The starting design is an 86-residue minibinder whose helices lie against a largely helical face of its target, the chaperonin-like RbcX protein of flowering plants.

Target: MLLECLIFFFENPLACFDLQEIMNYFTYKATNTVLYQLYEMNPPAYTWLYNYLVDNDTKEGIHFLRALTKERQDLAERVMVTRLHLYGRWIKKCDHTKMYEMISNENLELMRERLIETVVWPSDDMNTTGKQD

Starting binder: EDFVDIFLEGPDVDPGKKFSKKTKKEIRRVLTLVFYLLENSKNSKSKKAAAKILKRILKMLMDGPSDGDEEILDEMLEELKEIENQ

Computed backbone of the complex, before any changes:
Amino acid sequence: MLLECLIFFFENPLACFDLQEIMNYFTYKATNTVLYQLYEMNPPAYTWLYNYLVDNDTKEGIHFLRALTKERQDLAERVMVTRLHLYGRWIKKCDHTKMYEMISNENLELMRERLIETVVWPSDDMNTTGKQD
Amino acid sequence: EDFVDIFLEGPDVDPGKKFSKKTKKEIRRVLTLVFYLLENSKNSKSKKAAAKILKRILKMLMDGPSDGDEEILDEMLEELKEIENQ
């Protein structure tokens, strides 16, 4: 269902506004992830990117990435791949959550149908397992 | 519900400035309701209102912890609940 929501975002100009904010956030997260990876794996690149971020704000989104690409295309490409990976993980989790909810709702509906078939005669219902959900 | 965890996972730029567990729980509640309303609201006005709140909370996450975050999150949650009841 969230995948359908994202499809809606792509097809609706007003929804593009919301997707842009999410993309900016994932750019922020991806840049931090790359920075963290560089700390142990490539200290000179870590130092360069850390200093670059002092003056170049990831909140600028595409403008940040465009500028980074001109200075260090290798680092910019890592950020781009990483943010796409984060987005992919988010979509996959959204699909999983939707399937879980659909199955849970169907189970609840079946349990509700069975409860009705067994008929609770007293007006003060006290003993059905589906009640607390 | 699990799908909002991606917004809170990963390394922080400033490890000395982390949201508390209580604040993170509230952030999860706001994000969950925002995305629910964006998906399920029947009118454009309610969707736009939820989108504005999404922008606000993503900015909060990028800015890092600040005094008054919990009060701001409570206000967001109340606004979202009001939108839901429309």

Binder Phe3, Ile6, Phe7 and Phe35 gather around target Trp90, while binder Leu54, Leu58, Leu61 and Met62 cover target Ile22 and Tyr25. All structures and outcomes here are computed, not measured. Mutations are made in the working design, the best binder so far.

How would you categorise Phe3Met, Glu9Trp, Leu38Val and Leu58Asn together: affinity-enhancing, affinity-reducing or affinity-neutral?

Result: Predicted to be strongly affinity-reducing. Binder Leu58 lies against target Glu21, Ile22 and Tyr25, and binder Glu9 pairs with target Arg89 and Lys93. Polar asparagine and uncharged tryptophan probably serve these sites poorly, though the variant has no reliable modelled position.

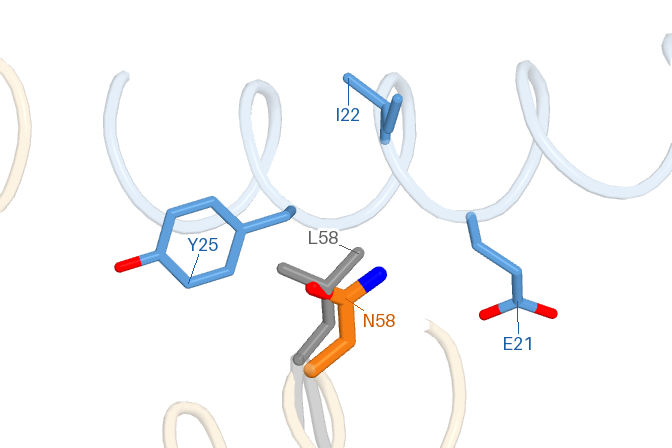
Leu58Asn overlaid on the earlier pose, with the old side chain gray, the new one orange, and target Glu21, Ile22 and Tyr25 blue. Here and below, any dashes link polar atoms that lie close in one sampled model; some don't hold up in repeat predictions, and the text doesn't count them.

Is it true, as a colleague thinks, that Ile6Val, Leu8Gln and Leu58Phe weaken binding?

Result: Yes, predicted binding is far weaker, with no dependable placement. Valine may fall short of target Phe26, Arg89 and Trp90, which binder Ile6 reaches, and phenylalanine may crowd the space binder Leu58 fills.

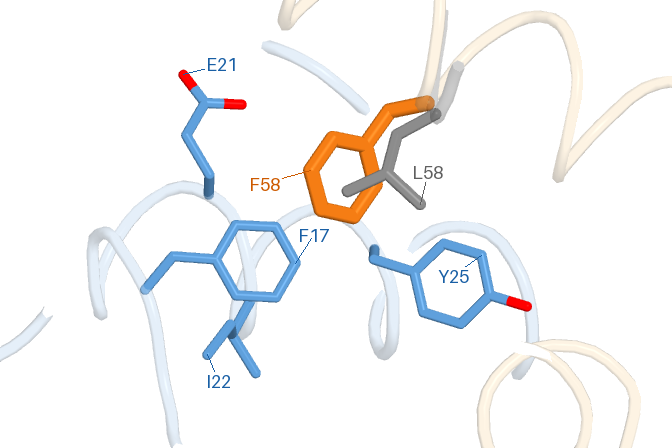
Leu58Phe beside target Phe17, Glu21, Ile22 and Tyr25.

What binding outcome do you expect from Phe35Tyr with Lys48Val?

Result: Likely much impaired. Binder Phe35 rests on target Ile22 and Trp90, and binder Lys48 on target Leu14. The new contacts are uncertain, but burying tyrosine's hydroxyl among nonpolar groups could be costly.

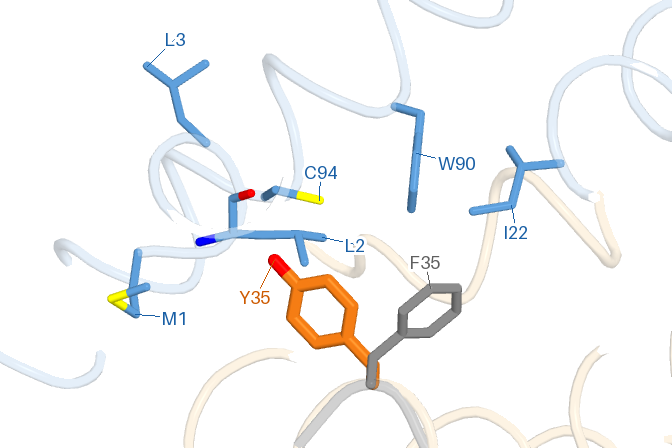
Phe35Tyr overlaid on the earlier pose, near target Ile22, Trp90 and Cys94.

Do Leu8Val, Glu9Arg, Glu39Asp and Leu54Lys enhance, reduce or preserve affinity?

Result: Predicted affinity falls sharply, and no trustworthy arrangement emerges. Binder Arg9 would face the like charges of target Arg89 and Lys93, while binder Lys54 would put a charge where leucine covers target Ile22. Either could hurt.

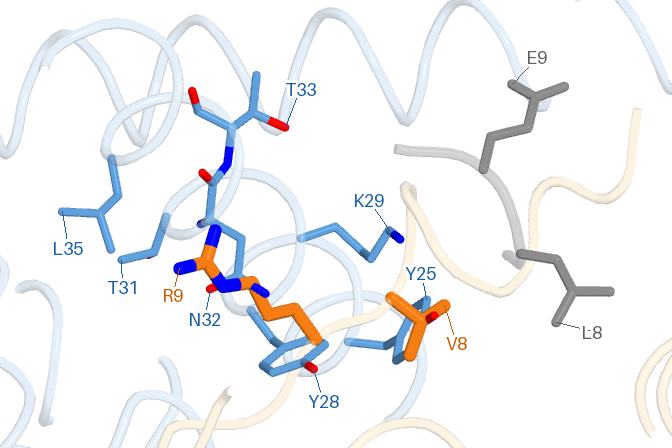
Glu9Arg and Leu8Val overlaid on the earlier pose, near target Tyr25, Lys29 and Asn32.

Would you agree with a colleague that the Leu38Lys, Leu61Met design binds more poorly?

Result: No, it is predicted to bind more strongly and becomes the working design. Binder Leu38 only grazes target Asp18, whereas lysine lies against it and forms a salt bridge, a plausible source of the gain. Binder Met61 keeps leucine's contact with target Tyr25. Elsewhere, binder Phe7 reaches target Ile22 and binder Glu39 pairs with target Lys98, although binder Phe3 loses its backbone hydrogen bond to target Trp90.

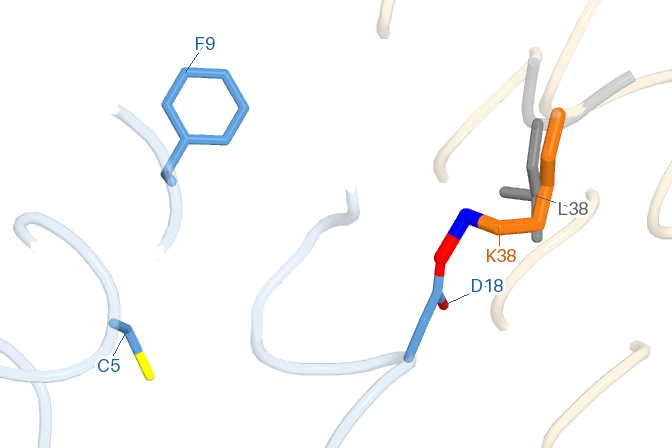
Leu38Lys beside target Cys5, Phe9 and Asp18.

How should Phe3Met with Pro11Ser compare with the working design?

Result: Binding is likely impaired. Binder Phe3 touches target Lys93, Cys94 and Thr97; methionine keeps only Cys94, though it restores the backbone bond to target Trp90. Binder Ser11 gives up proline's contact with target Tyr36. The lost packing seems to matter, and the bridge to target Lys98 also goes.

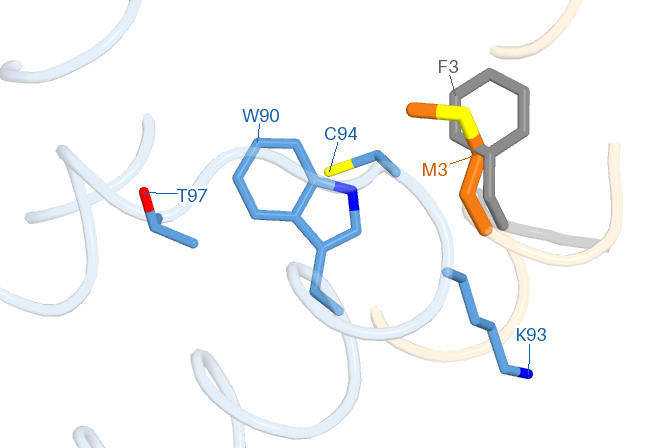
Phe3Met beside target Trp90, Lys93, Cys94 and Thr97.

Is Val13His with Met61Tyr affinity-enhancing, affinity-reducing or affinity-neutral?

Result: Strongly affinity-reducing in the prediction, which leaves the binder's position unresolved. Binder Val13 sits against target Asn32 and Leu35, and binder Met61 against target Tyr25. Bulky rings may not fit these places.

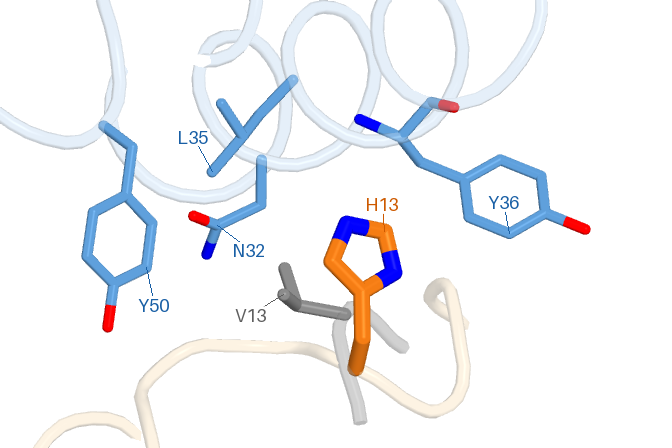
Val13His beside target Asn32, Leu35, Tyr36 and Tyr50.

A colleague expects poorer binding from Phe3Tyr, Glu9Trp, Leu54Ser and Asp63Ala. Do you?

Result: Yes, computed binding is much poorer, without a credible complex. The mutations remove the acids that pair with target Arg89 and Lys59 and shrink the leucine covering target Ile22, so several losses may add up.

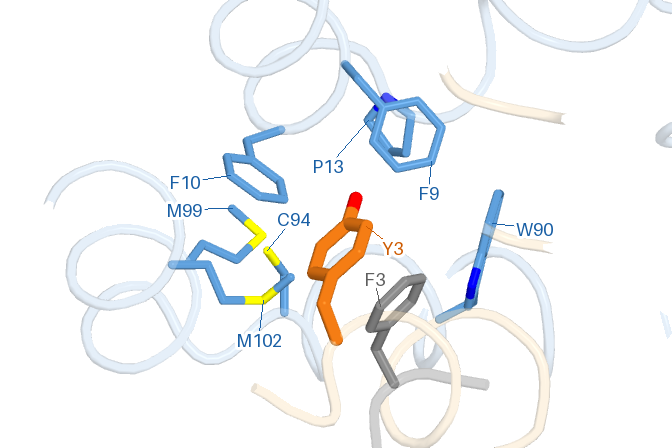
Phe3Tyr with target Phe9, Phe10, Trp90 and Cys94.

What would you forecast for Pro11Ile, Phe35Thr and Lys38Glu?

Result: Binding is likely severely impaired, and the new geometry is unclear. Binder Glu38 would presumably repel target Asp18, and threonine is probably too small to replace binder Phe35 against target Ile22 and Trp90.

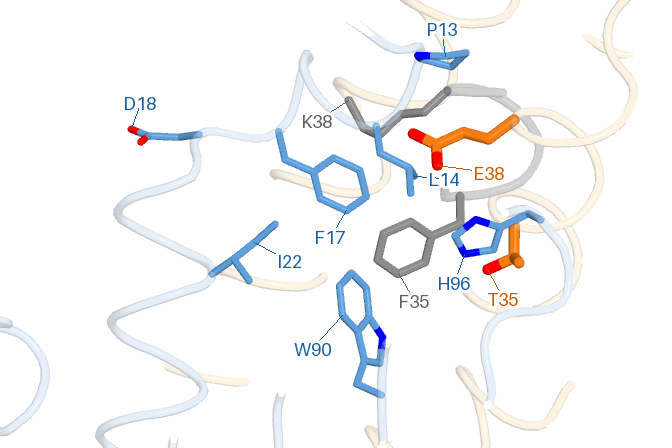
Lys38Glu and Phe35Thr near target Asp18, Ile22 and Trp90.

Are Asp12Glu, Glu39Ala, Lys47Leu and Asp69Ser together enhancing, reducing or neutral for affinity?

Result: Predicted to be affinity-enhancing, so all are carried forward. The longer binder Glu12 gains a hydrogen bond to target Tyr28, binder Leu47 settles against target Asn12, and binder Phe3 regains its backbone bond. These gains may outweigh the bridge to target Lys98 that binder Ala39 gives up. Binder position 69 makes no lasting contact either way.

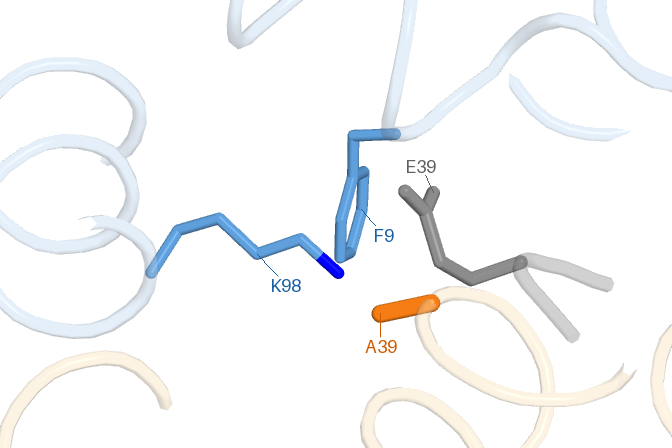
Glu39Ala beside target Phe9 and Lys98.

Do Pro11His, Lys17Phe, Phe35Tyr and Lys55Phe weaken binding, as a colleague suspects?

Result: Yes, predicted binding is far weaker, with no settled placement. Binder Lys55 lies along target Phe17 and Glu21, where a rigid ring may fit badly. Phe35Tyr again appears in a losing design, though it is never tested alone.

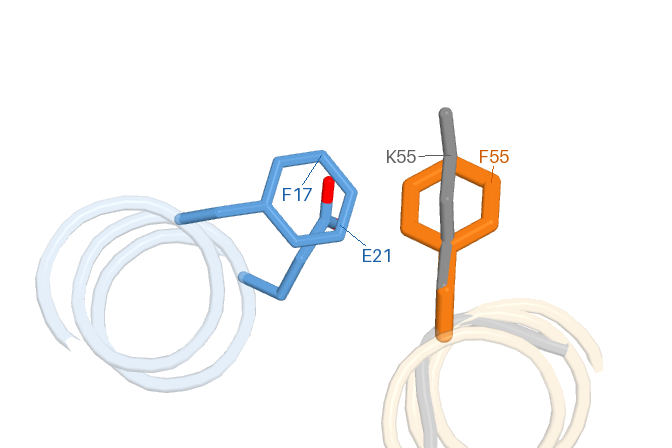
Lys55Phe overlaid on the earlier pose, beside target Phe17 and Glu21.

What is the expected outcome of Glu9Ile with Phe35Gln?

Result: Binding is likely much impaired. The variant cannot be placed reliably, but isoleucine cannot pair with target Arg89, and polar glutamine seems a poor substitute for a ring touching target Phe9, Ile22 and Trp90.

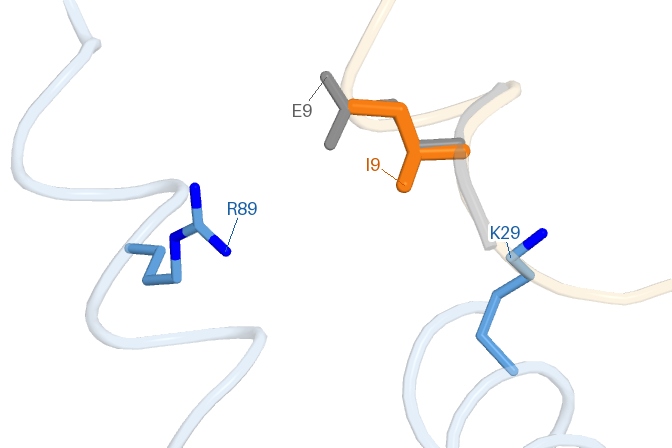
Glu9Ile beside target Lys29 and Arg89.

Does Ala51Ser with Asp67Lys raise affinity, lower it or leave it unchanged?

Result: Modelled affinity rises, and both mutations join the working design. Binder Ala51 merely brushes the target, whereas serine meets target Phe17 and hydrogen-bonds to target Asp18. This probably explains the gain, since binder position 67 has no stable contact. Binder Lys38 loses its packing against target Asp18 but keeps the salt bridge.

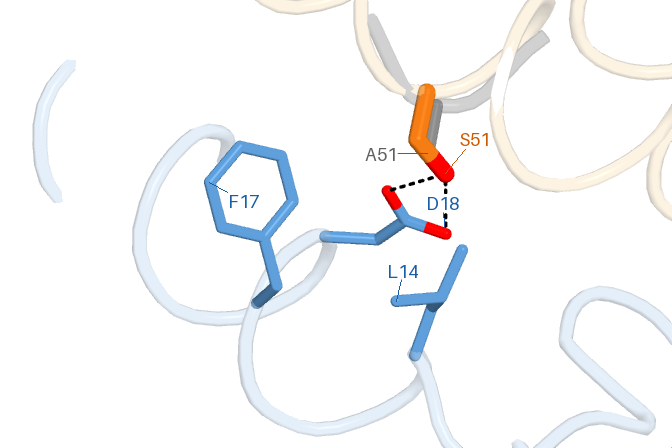
Ala51Ser beside target Leu14, Phe17 and Asp18.

A colleague thinks Glu1Asp, Leu8Val and Val13Pro give a weaker binder. What is your opinion?

Result: It is predicted to bind more strongly and becomes the working design. Binder Pro13 keeps valine's contacts with target Asn32 and Leu35 but not Tyr36, while binder Pro11 gains target Thr33. Binder positions 1 and 8 still make little or no contact, and binder Glu9 loses its bridge to target Arg89. The contacts do not clearly explain the gain; proline may stiffen the loop.

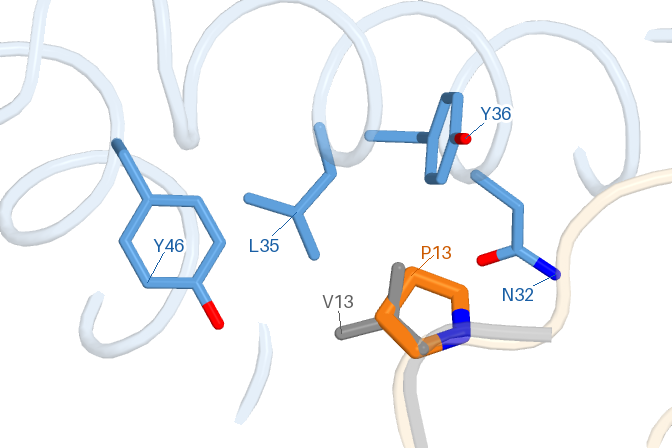
Val13Pro beside target Asn32, Leu35, Tyr36 and Tyr46.

How do you expect Phe3Met with Ser51Asp to fare?

Result: Binding is likely greatly impaired. Binder Asp51 loses serine's hydrogen bond to target Asp18 and may repel that acid, which binder Leu54 also stops touching. Binder Met3 keeps target Cys94 but loses target Lys93 and the backbone bond to target Trp90.

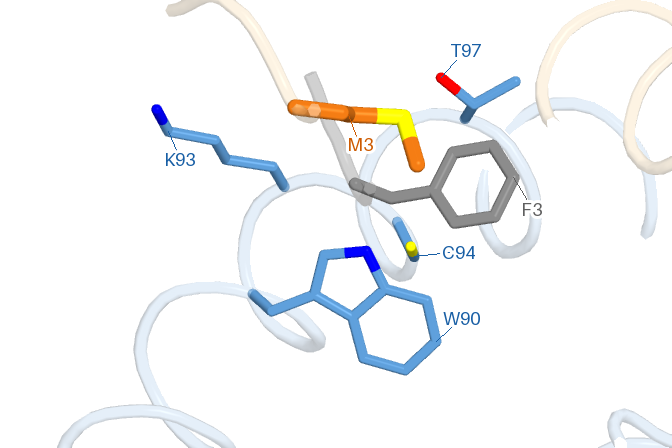
Phe3Met beside target Trp90, Lys93, Cys94 and Thr97.

How would you categorise Pro11Ala, Lys38Asp, Leu47Ile and Leu54Phe: enhancing, reducing or neutral?

Result: Predicted to be strongly affinity-reducing, with no convincing complex. Binder Asp38 would oppose target Asp18 where lysine pairs with it. The other mutations may disturb packing on target Asn12, Ile22, Thr33 and Tyr36.

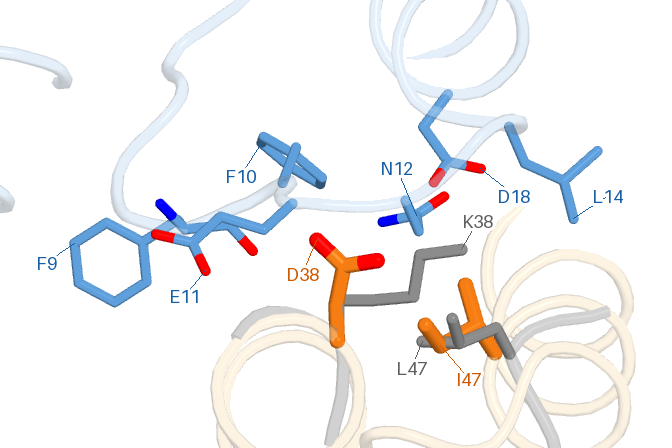
Lys38Asp and Leu47Ile overlaid on the earlier pose, near target Phe9, Asn12 and Asp18.

The best design overall is the one completed by Glu1Asp, Leu8Val and Val13Pro. It has a confidently modelled interface and is predicted to bind far better than the start.

Final binder: DDFVDIFVEGPEPDPGKKFSKKTKKEIRRVLTLVFYLKANSKNSKSLKAASKILKRILKMMMDGPSKGSEEILDEMLEELKEIENQ

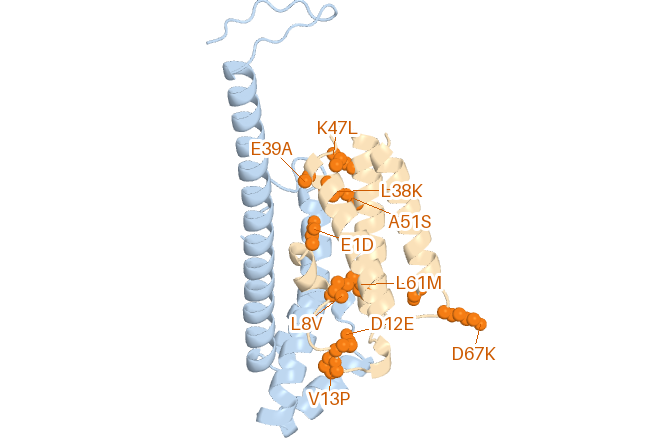
The final complex, with the target pale blue, the binder pale orange and side chains that differ from the start as orange spheres.

Against this target, the predictions favor a nonpolar core: binder Phe3, Ile6, Phe7 and Phe35 around target Trp90, and binder Leu54, Leu58, Met61 and Met62 over target Ile22 and Tyr25. Beside it, they favor partners for target Asp18, namely a positive side chain at binder position 38 and a small hydrogen-bond donor at 51. At the edges, the preferred binder sets Leu47 on target Asn12 and a loop of Pro11, Glu12 and Pro13 along the target helix from Tyr28 to Tyr36.

The predictions disfavor acids at binder positions 38 and 51, polar or bulkier replacements at 35, 54 and 58, and giving up binder Phe3, Glu9 or Pro11. Because every design changes several residues at once, each of these preferences remains an inference.